User: The target is an ASCH domain-containing protein.

Target sequence: MRGLIVREPYASMIVRGEKVWEIRKQNTKIRGKILIISNGYVIGEVEIVDVLGPFTPEELAKFEELHRVSEEDLKEYSQGKKLYAWVLKNPREYGEKKKVEVPKGAQVWVKL

Starting minibinder: DRERRLEFFRVLLRTTVVADGPRQREIFEAHARRYPEWFTPEMRRTFRRAGPERAVRDWLRSQ

The predicted pose of the binder on its target:
Amino acid sequence: MRGLIVREPYASMIVRGEKVWEIRKQNTKIRGKILIISNGYVIGEVEIVDVLGPFTPEELAKFEELHRVSEEDLKEYSQGKKLYAWVLKNPREYGEKKKVEVPKGAQVWVKL
Amino acid sequence: DRERRLEFFRVLLRTTVVADGPRQREIFEAHARRYPEWFTPEMRRTFRRAGPERAVRDWLRSQ
Repeated sequence: MRGLIVREPYASMIVRGEKVWEIRKQNTKIRGKILIISNGYVIGEVEIVDVLGPFTPEELAKFEELHRVSEEDLKEYSQGKKLYAWVLKNPREYGEKKKVEVPKGAQVWVKL
Repeated sequence: DRERRLEFFRVLLRTTVVADGPRQREIFEAHARRYPEWFTPEMRRTFRRAGPERAVRDWLRSQ
């Protein structure tokens, strides 16, 4: 099972179903259930069902209700690169959050 | 214009069909408020009757 490291407030939005696109610089071939890791805790799960892109921040601004990131923040994050939208389905927020050790150097994925 | 509108709805459909989440109706409504001219009365009627996927799919088919 893989965990995805996500910053707050976006991690909570994902597991609550408020954010249905995760915006990343990388494409991914990973599909299916993943865990969401925030600040060293597994807080829930979601499914990756598709990846869309590449997009510019301007193109993504039309879909802010999906990804919940301002155009300004997208521009800062992208640093001139195009971005991908990881499409999420079936979010589930856990009632009890489980502490996990994130290996040193892990930036995106953690194998659990 | 017409190509931007088509691309917008193709992307939106892919998200609503694939991502099938609790916010599908809210997402449709938010975009309809922001781009009212792109959401025809027929599309809005279909949305109320049969949901956002049917509304977008029917519109795309009619293009």

All structures and substitution effects here are computed predictions, not measurements.

Determine whether changing binder Arg23 to His gives a mutant that retains, exceeds, or falls short of the parent sequence's binding.

Reply: It is predicted to fall short. In the binder's second helix, Arg23 rests against target Gly17 and Glu18 and hydrogen-bonds to the Glu18 backbone. The mutant has no reliable docked arrangement, perhaps because the shorter, stiffer histidine cannot reach that backbone. Arg23 stays.

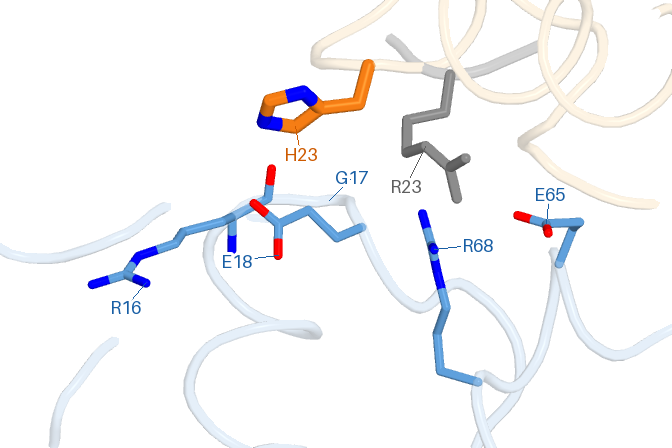
Binder Arg23 (gray) to His (orange), with target residues including Gly17, Glu18 and Arg68 in blue. Dashes in these pictures mark polar contacts in a single prediction; the discussion ignores those that don't recur across predictions.

User: Should Arg14 to Val be considered a gain-of-binding substitution?

Reply: No, it loses predicted binding. Arg14, in the binder's first helix, forms a salt bridge with target Asp50 and lies against target Leu52. The mutant's placement is uncertain, but a short, branched valine probably lacks the reach for this patch and suits a helix less well. The parent sequence stands.

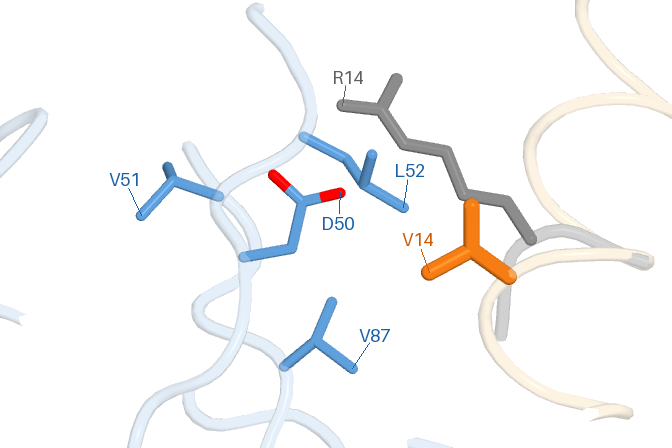
Binder Arg14 to Val, with target Asp50, Val51, Leu52 and Val87.

User: Does Gly21 to Asp leave the binder's affinity intact?

Reply: No, predicted affinity drops. Gly21, in the binder's second helix, has no consistent target contact, and the mutant cannot be placed reliably, so contacts do not explain the loss. Glycine is kept.

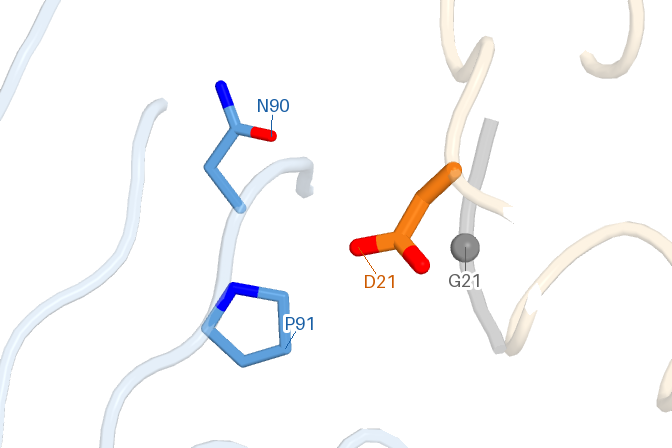
Binder Gly21 to Asp, with target Asn90 and Pro91.

User: Does the mutant with Thr15 to Asp and Arg34 to His bind the target more tightly than the parent sequence?

Reply: No, modelled binding is weaker. In the binder's first helix, Thr15 hydrogen-bonds to target Trp21 and touches target Leu66, while Arg34 in the second helix only grazes target Ala61 and Glu64. No dependable complex emerges for the mutant. A charged aspartate beside those hydrophobic side chains may be costly, but the substitutions are not separated. Neither is kept.

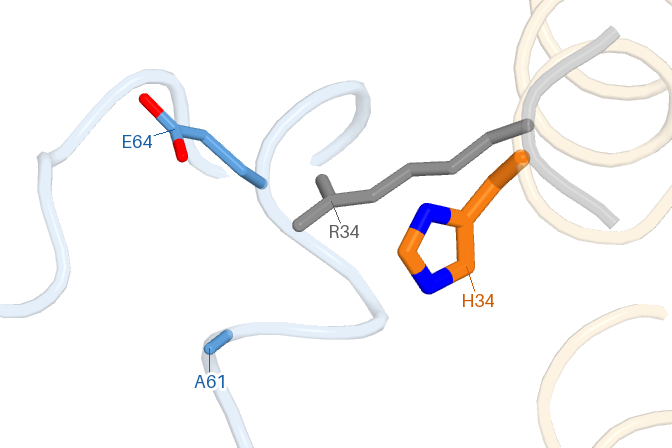
Binder Arg34 to His, laid onto the parent's pose, with target Ala61 and Glu64.

User: If we swap in Ala19 to Lys, does the binder hold onto the target any differently?

Reply: Yes, it is predicted to lose hold. Ala19, in the loop after the binder's first helix, brushes the target strand at Val87, Leu88 and Lys89. The mutant's docking is unresolved, though a long, positive side chain might be repelled by target Lys89. The parent sequence is unchanged.

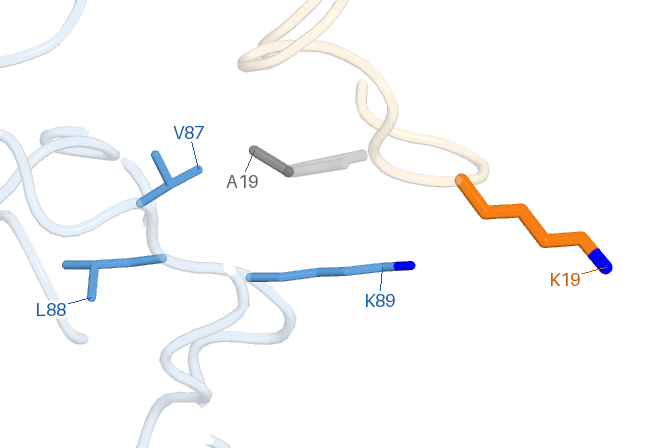
Binder Ala19 to Lys, laid onto the parent's pose, with target Val87, Leu88 and Lys89.

User: Judge the Arg4 to Glu mutant: does binding to the target drop?

Reply: No, predicted binding climbs sharply. Arg4, early in the binder's first helix, has no stable partner, whereas glutamate lies against target Lys62 and forms a salt bridge with it. Elsewhere, binder Val11 gains contact with target Phe55, binder Thr15 packs against target Trp21, and binder Arg23 meets target Val20. Offering the lysine an opposite charge plausibly helps seat the whole helix. Glu4 enters the parent sequence.

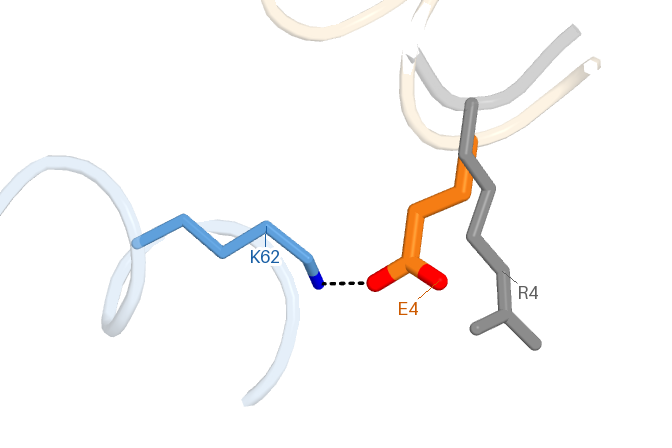
Binder Arg4 to Glu, with target Lys62.

User: Determine whether Arg23 to Gln with Pro36 to Glu retains, exceeds, or falls short of the parent sequence's binding.

Reply: It falls far short in the prediction. In the parent, binder Arg23 leans on target Val20, and Pro36 sits in a binder loop without a regular target contact. The mutant has no convincing bound position. Losing the arginine contact or the proline's restraint on the loop could each matter, and neither substitution carries forward.

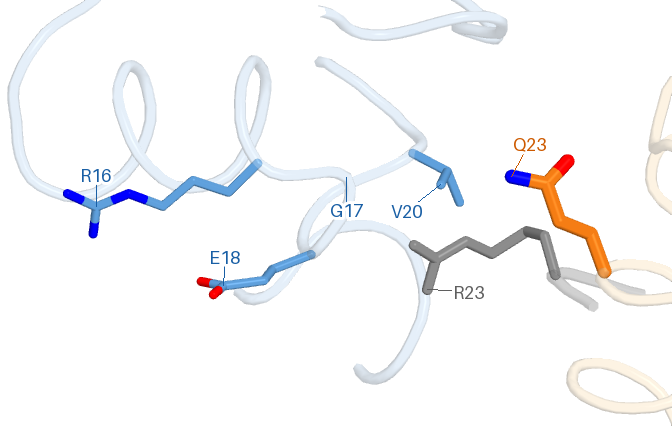
Binder Arg23 to Gln, with target Arg16, Gly17, Glu18 and Val20.

User: Should Glu4 to Pro with Arg14 to Ala be considered a gain-of-binding mutant?

Reply: No, it loses a great deal of predicted binding. The pair removes the side chains that form salt bridges with target Lys62 and Asp50 and cover target Leu52, and the complex becomes uncertain. Proline may also disturb the first helix, though the loss cannot be apportioned. Binder Glu4 and Arg14 stay.

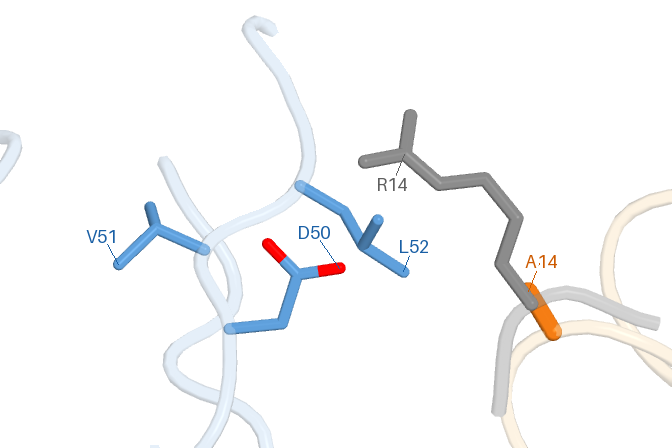
Binder Arg14 to Ala, with target Asp50, Val51 and Leu52.

User: Does Glu26 to Arg leave the binder's affinity intact?

Reply: Predicted affinity actually increases. Neither side chain at this position in the binder's second helix touches the target consistently, and binder Thr15 even loses its packing against target Trp21. The contacts do not explain the gain, although a longer-range charge effect is possible. Arg26 joins the parent sequence.

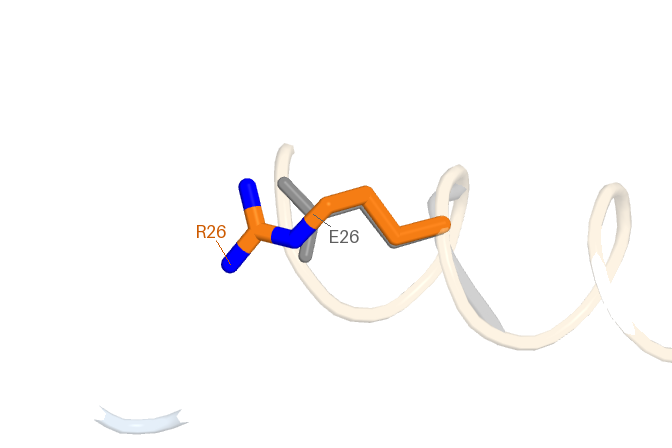
Binder Glu26 to Arg, with no target residue close enough to be drawn.

User: Does the mutant with Val11 to Ile and Leu12 to Trp bind more tightly than the parent sequence?

Reply: No, computed binding is weaker. In the binder's first helix, Val11 nestles among target Trp21, Phe55 and Phe63. Isoleucine keeps the phenylalanines but exchanges Trp21 for target Glu59, while binder Trp12 touches target Phe63 as leucine does.

Binder Thr15 gains packing against target Trp21 and Phe63 but loses its hydrogen bond to Trp21. Binder Val18 and Ala30 part from target Val49 and Glu65, respectively, and binder Glu7 approaches the like-charged target Glu59. The combined bulk seems to shift the interface, and neither substitution is kept.

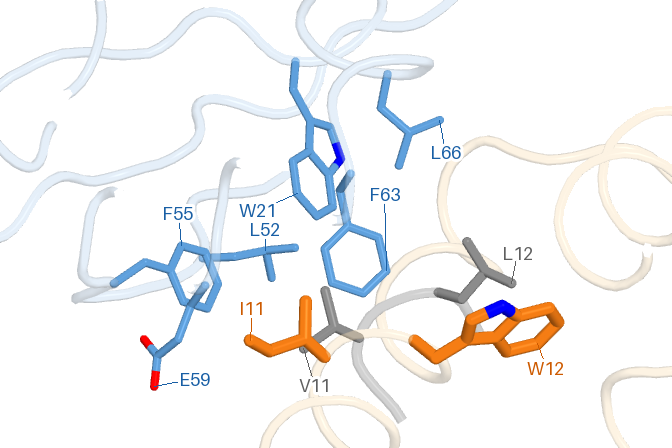
Binder Val11 to Ile and Leu12 to Trp, with target residues including Trp21, Phe55, Glu59 and Phe63.

User: If we swap in Ala19 to Gln and Arg23 to Gln, does the binder hold on any differently?

Reply: Yes, it is predicted to hold on far better. Binder Ala19 has no lasting contact in the parent, but Gln19 hydrogen-bonds to the backbone of target Leu88. Where binder Arg23 simply rests on target Gly17, Gln23 hydrogen-bonds to that residue's backbone and packs against target Val20. Flexible, neutral amides suit exposed backbone groups, which may explain the gain.

Both enter the parent sequence, though neither earns the credit alone. The earlier loss with Gln23 may reflect the accompanying Pro36 to Glu or the different parent.

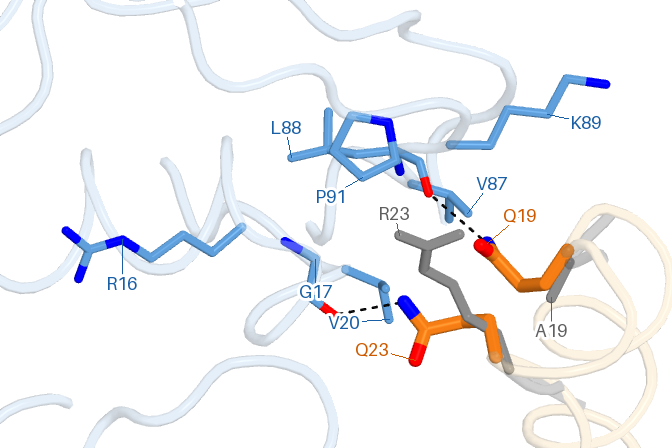
Binder Ala19 to Gln and Arg23 to Gln, with target residues including Gly17, Val20 and Leu88.

User: Judge the Trp38 to Asp mutant: does binding to the target drop?

Reply: Yes, predicted binding drops steeply. Trp38, in a binder loop, lies against target Lys62, and the mutant finds no well-defined position. Although aspartate complements lysine's charge, it lacks the broad ring that probably covers the lysine's hydrocarbon chain and may support the binder's own fold. Trp38 stays.

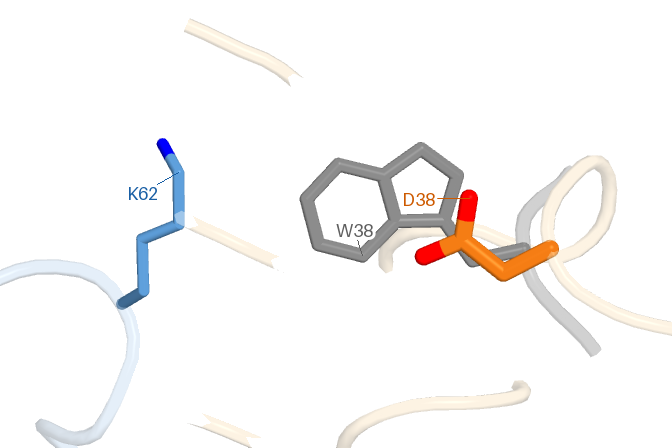
Binder Trp38 to Asp, laid onto the parent's pose, with target Lys62.

User: Determine whether Arg14 to Glu retains, exceeds, or falls short of the parent sequence's binding.

Reply: It retains about the same predicted binding. The salt bridge to target Asp50 disappears, but glutamate still lies along target Leu52. Given the loss with valine in an earlier parent, this suggests that side-chain reach matters more here than positive charge. With no clear gain, Arg14 stays.

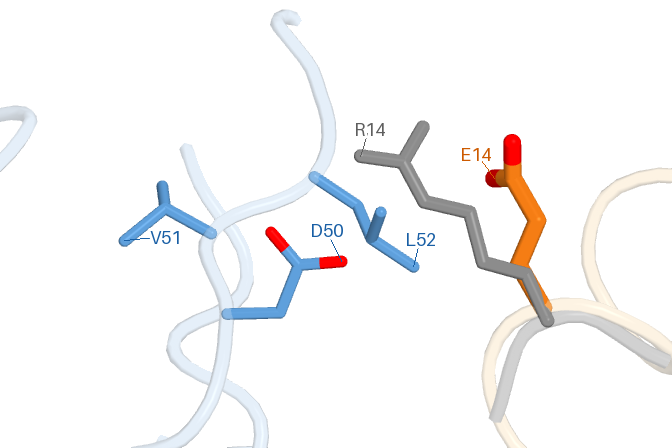
Binder Arg14 to Glu, with target Asp50, Val51 and Leu52.

User: Should Val11 to Trp with Ile27 to Tyr be considered a gain-of-binding mutant?

Reply: No, the predicted loss is large. Binder Val11 fits against target Trp21 and Phe63, and Ile27, in the binder's second helix, against target Leu66. The mutant cannot be docked with any certainty. Large aromatic rings probably overcrowd this hydrophobic patch, but either or both could be responsible. Neither is adopted.

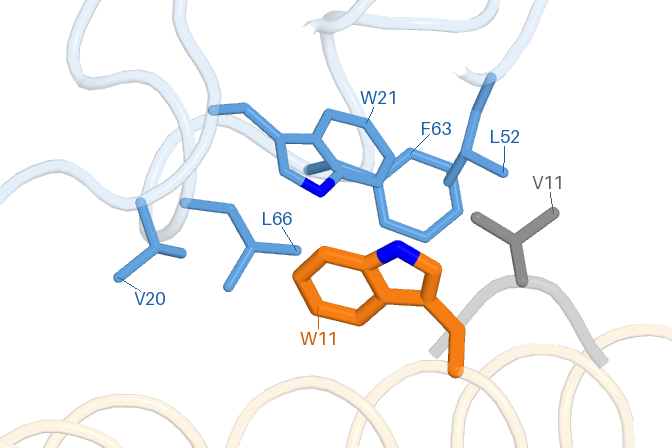
Binder Val11 to Trp, with target residues including Trp21, Phe63 and Leu66.

User: Does Arg34 to Gln leave the binder's affinity intact?

Reply: Yes, predicted affinity is essentially intact. Binder Arg34 only skims target Ala61, Glu64 and Glu65, and glutamine is similarly marginal beside target Lys62 and Glu65. This tolerance hints that Thr15 to Asp drives the loss when paired with Arg34 to His, although histidine may behave differently from glutamine. Arg34 remains.

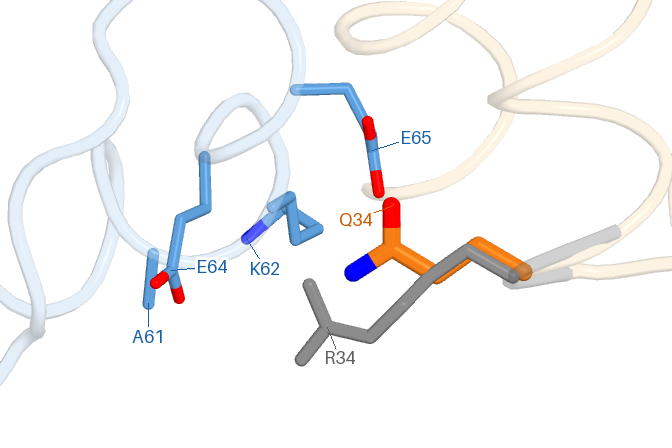
Binder Arg34 to Gln, with target Ala61, Lys62, Glu64 and Glu65.

User: Does the mutant with Val11 to Ile and Ala30 to Gly bind more tightly than the parent sequence?

Reply: No, modelled binding is essentially unchanged. Binder Ile11 keeps valine's contacts with target Trp21 and Phe63 and adds target Phe55. In the binder's second helix, Gly30 lacks the methyl group that rests on target Glu65 and hardly reaches it. The effects may cancel, or both may be small. This makes Leu12 to Trp the likelier cause of the earlier loss with Ile11, without proving it. The parent sequence stands.

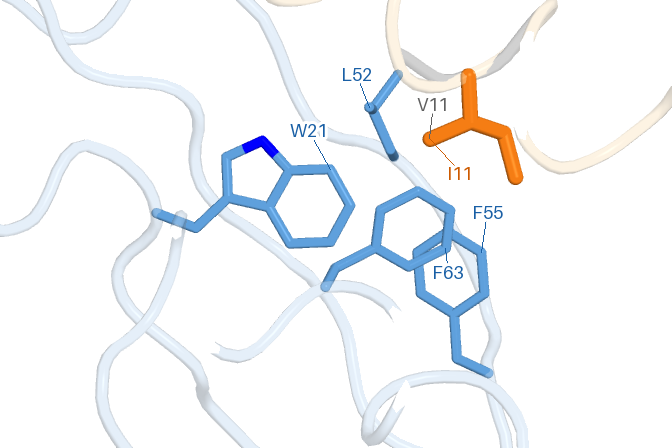
Binder Val11 to Ile, with target Trp21, Leu52, Phe55 and Phe63.

User: Which design is best overall?

Reply: The one carrying Arg4 to Glu, Ala19 to Gln, Arg23 to Gln and Glu26 to Arg. It has a confidently modelled interface and is predicted to bind far better than the start.

Final sequence: DREERLEFFRVLLRTTVVQDGPQQRRIFEAHARRYPEWFTPEMRRTFRRAGPERAVRDWLRSQ

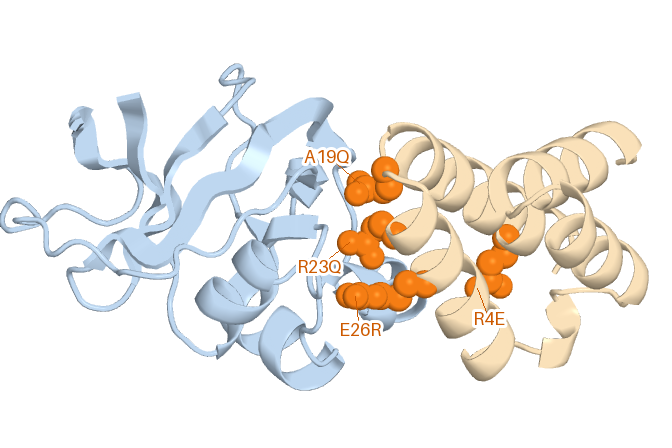
The final complex, with the target pale blue, the binder pale orange and side chains that differ from the start as orange spheres.

User: What does this target want from a binder?

Reply: The predictions favor a closely fitted hydrophobic center, with binder Phe8 on target Phe63, a compact aliphatic residue at binder position 11 against target Trp21 and Phe63, and binder Ile27 on target Leu66. Binder Thr15 adds an uncharged hydrogen bond to target Trp21. Alongside, binder Val18 meets target Val49, binder Ala30 and His31 meet target Glu65, and a long side chain of either charge at binder position 14 covers target Leu52.

Around target Lys62, they favor an acidic residue at binder position 4 and the rings of binder Phe8, Tyr35 and Trp38. They also favor glutamines together at binder positions 19 and 23, reaching the backbone of target Leu88 and Gly17, and binder Arg26, which hydrogen-bonds to the Gly17 backbone in the final model.

In the binder, they disfavor valine at 14, lysine at 19, histidine at 23 and aspartate at 21 or 38. Less certainly, since the evidence comes from paired substitutions, they argue against proline at 4, alanine at 14, aspartate at 15, glutamate at 36 and large aromatic rings at 11, 12 or 27.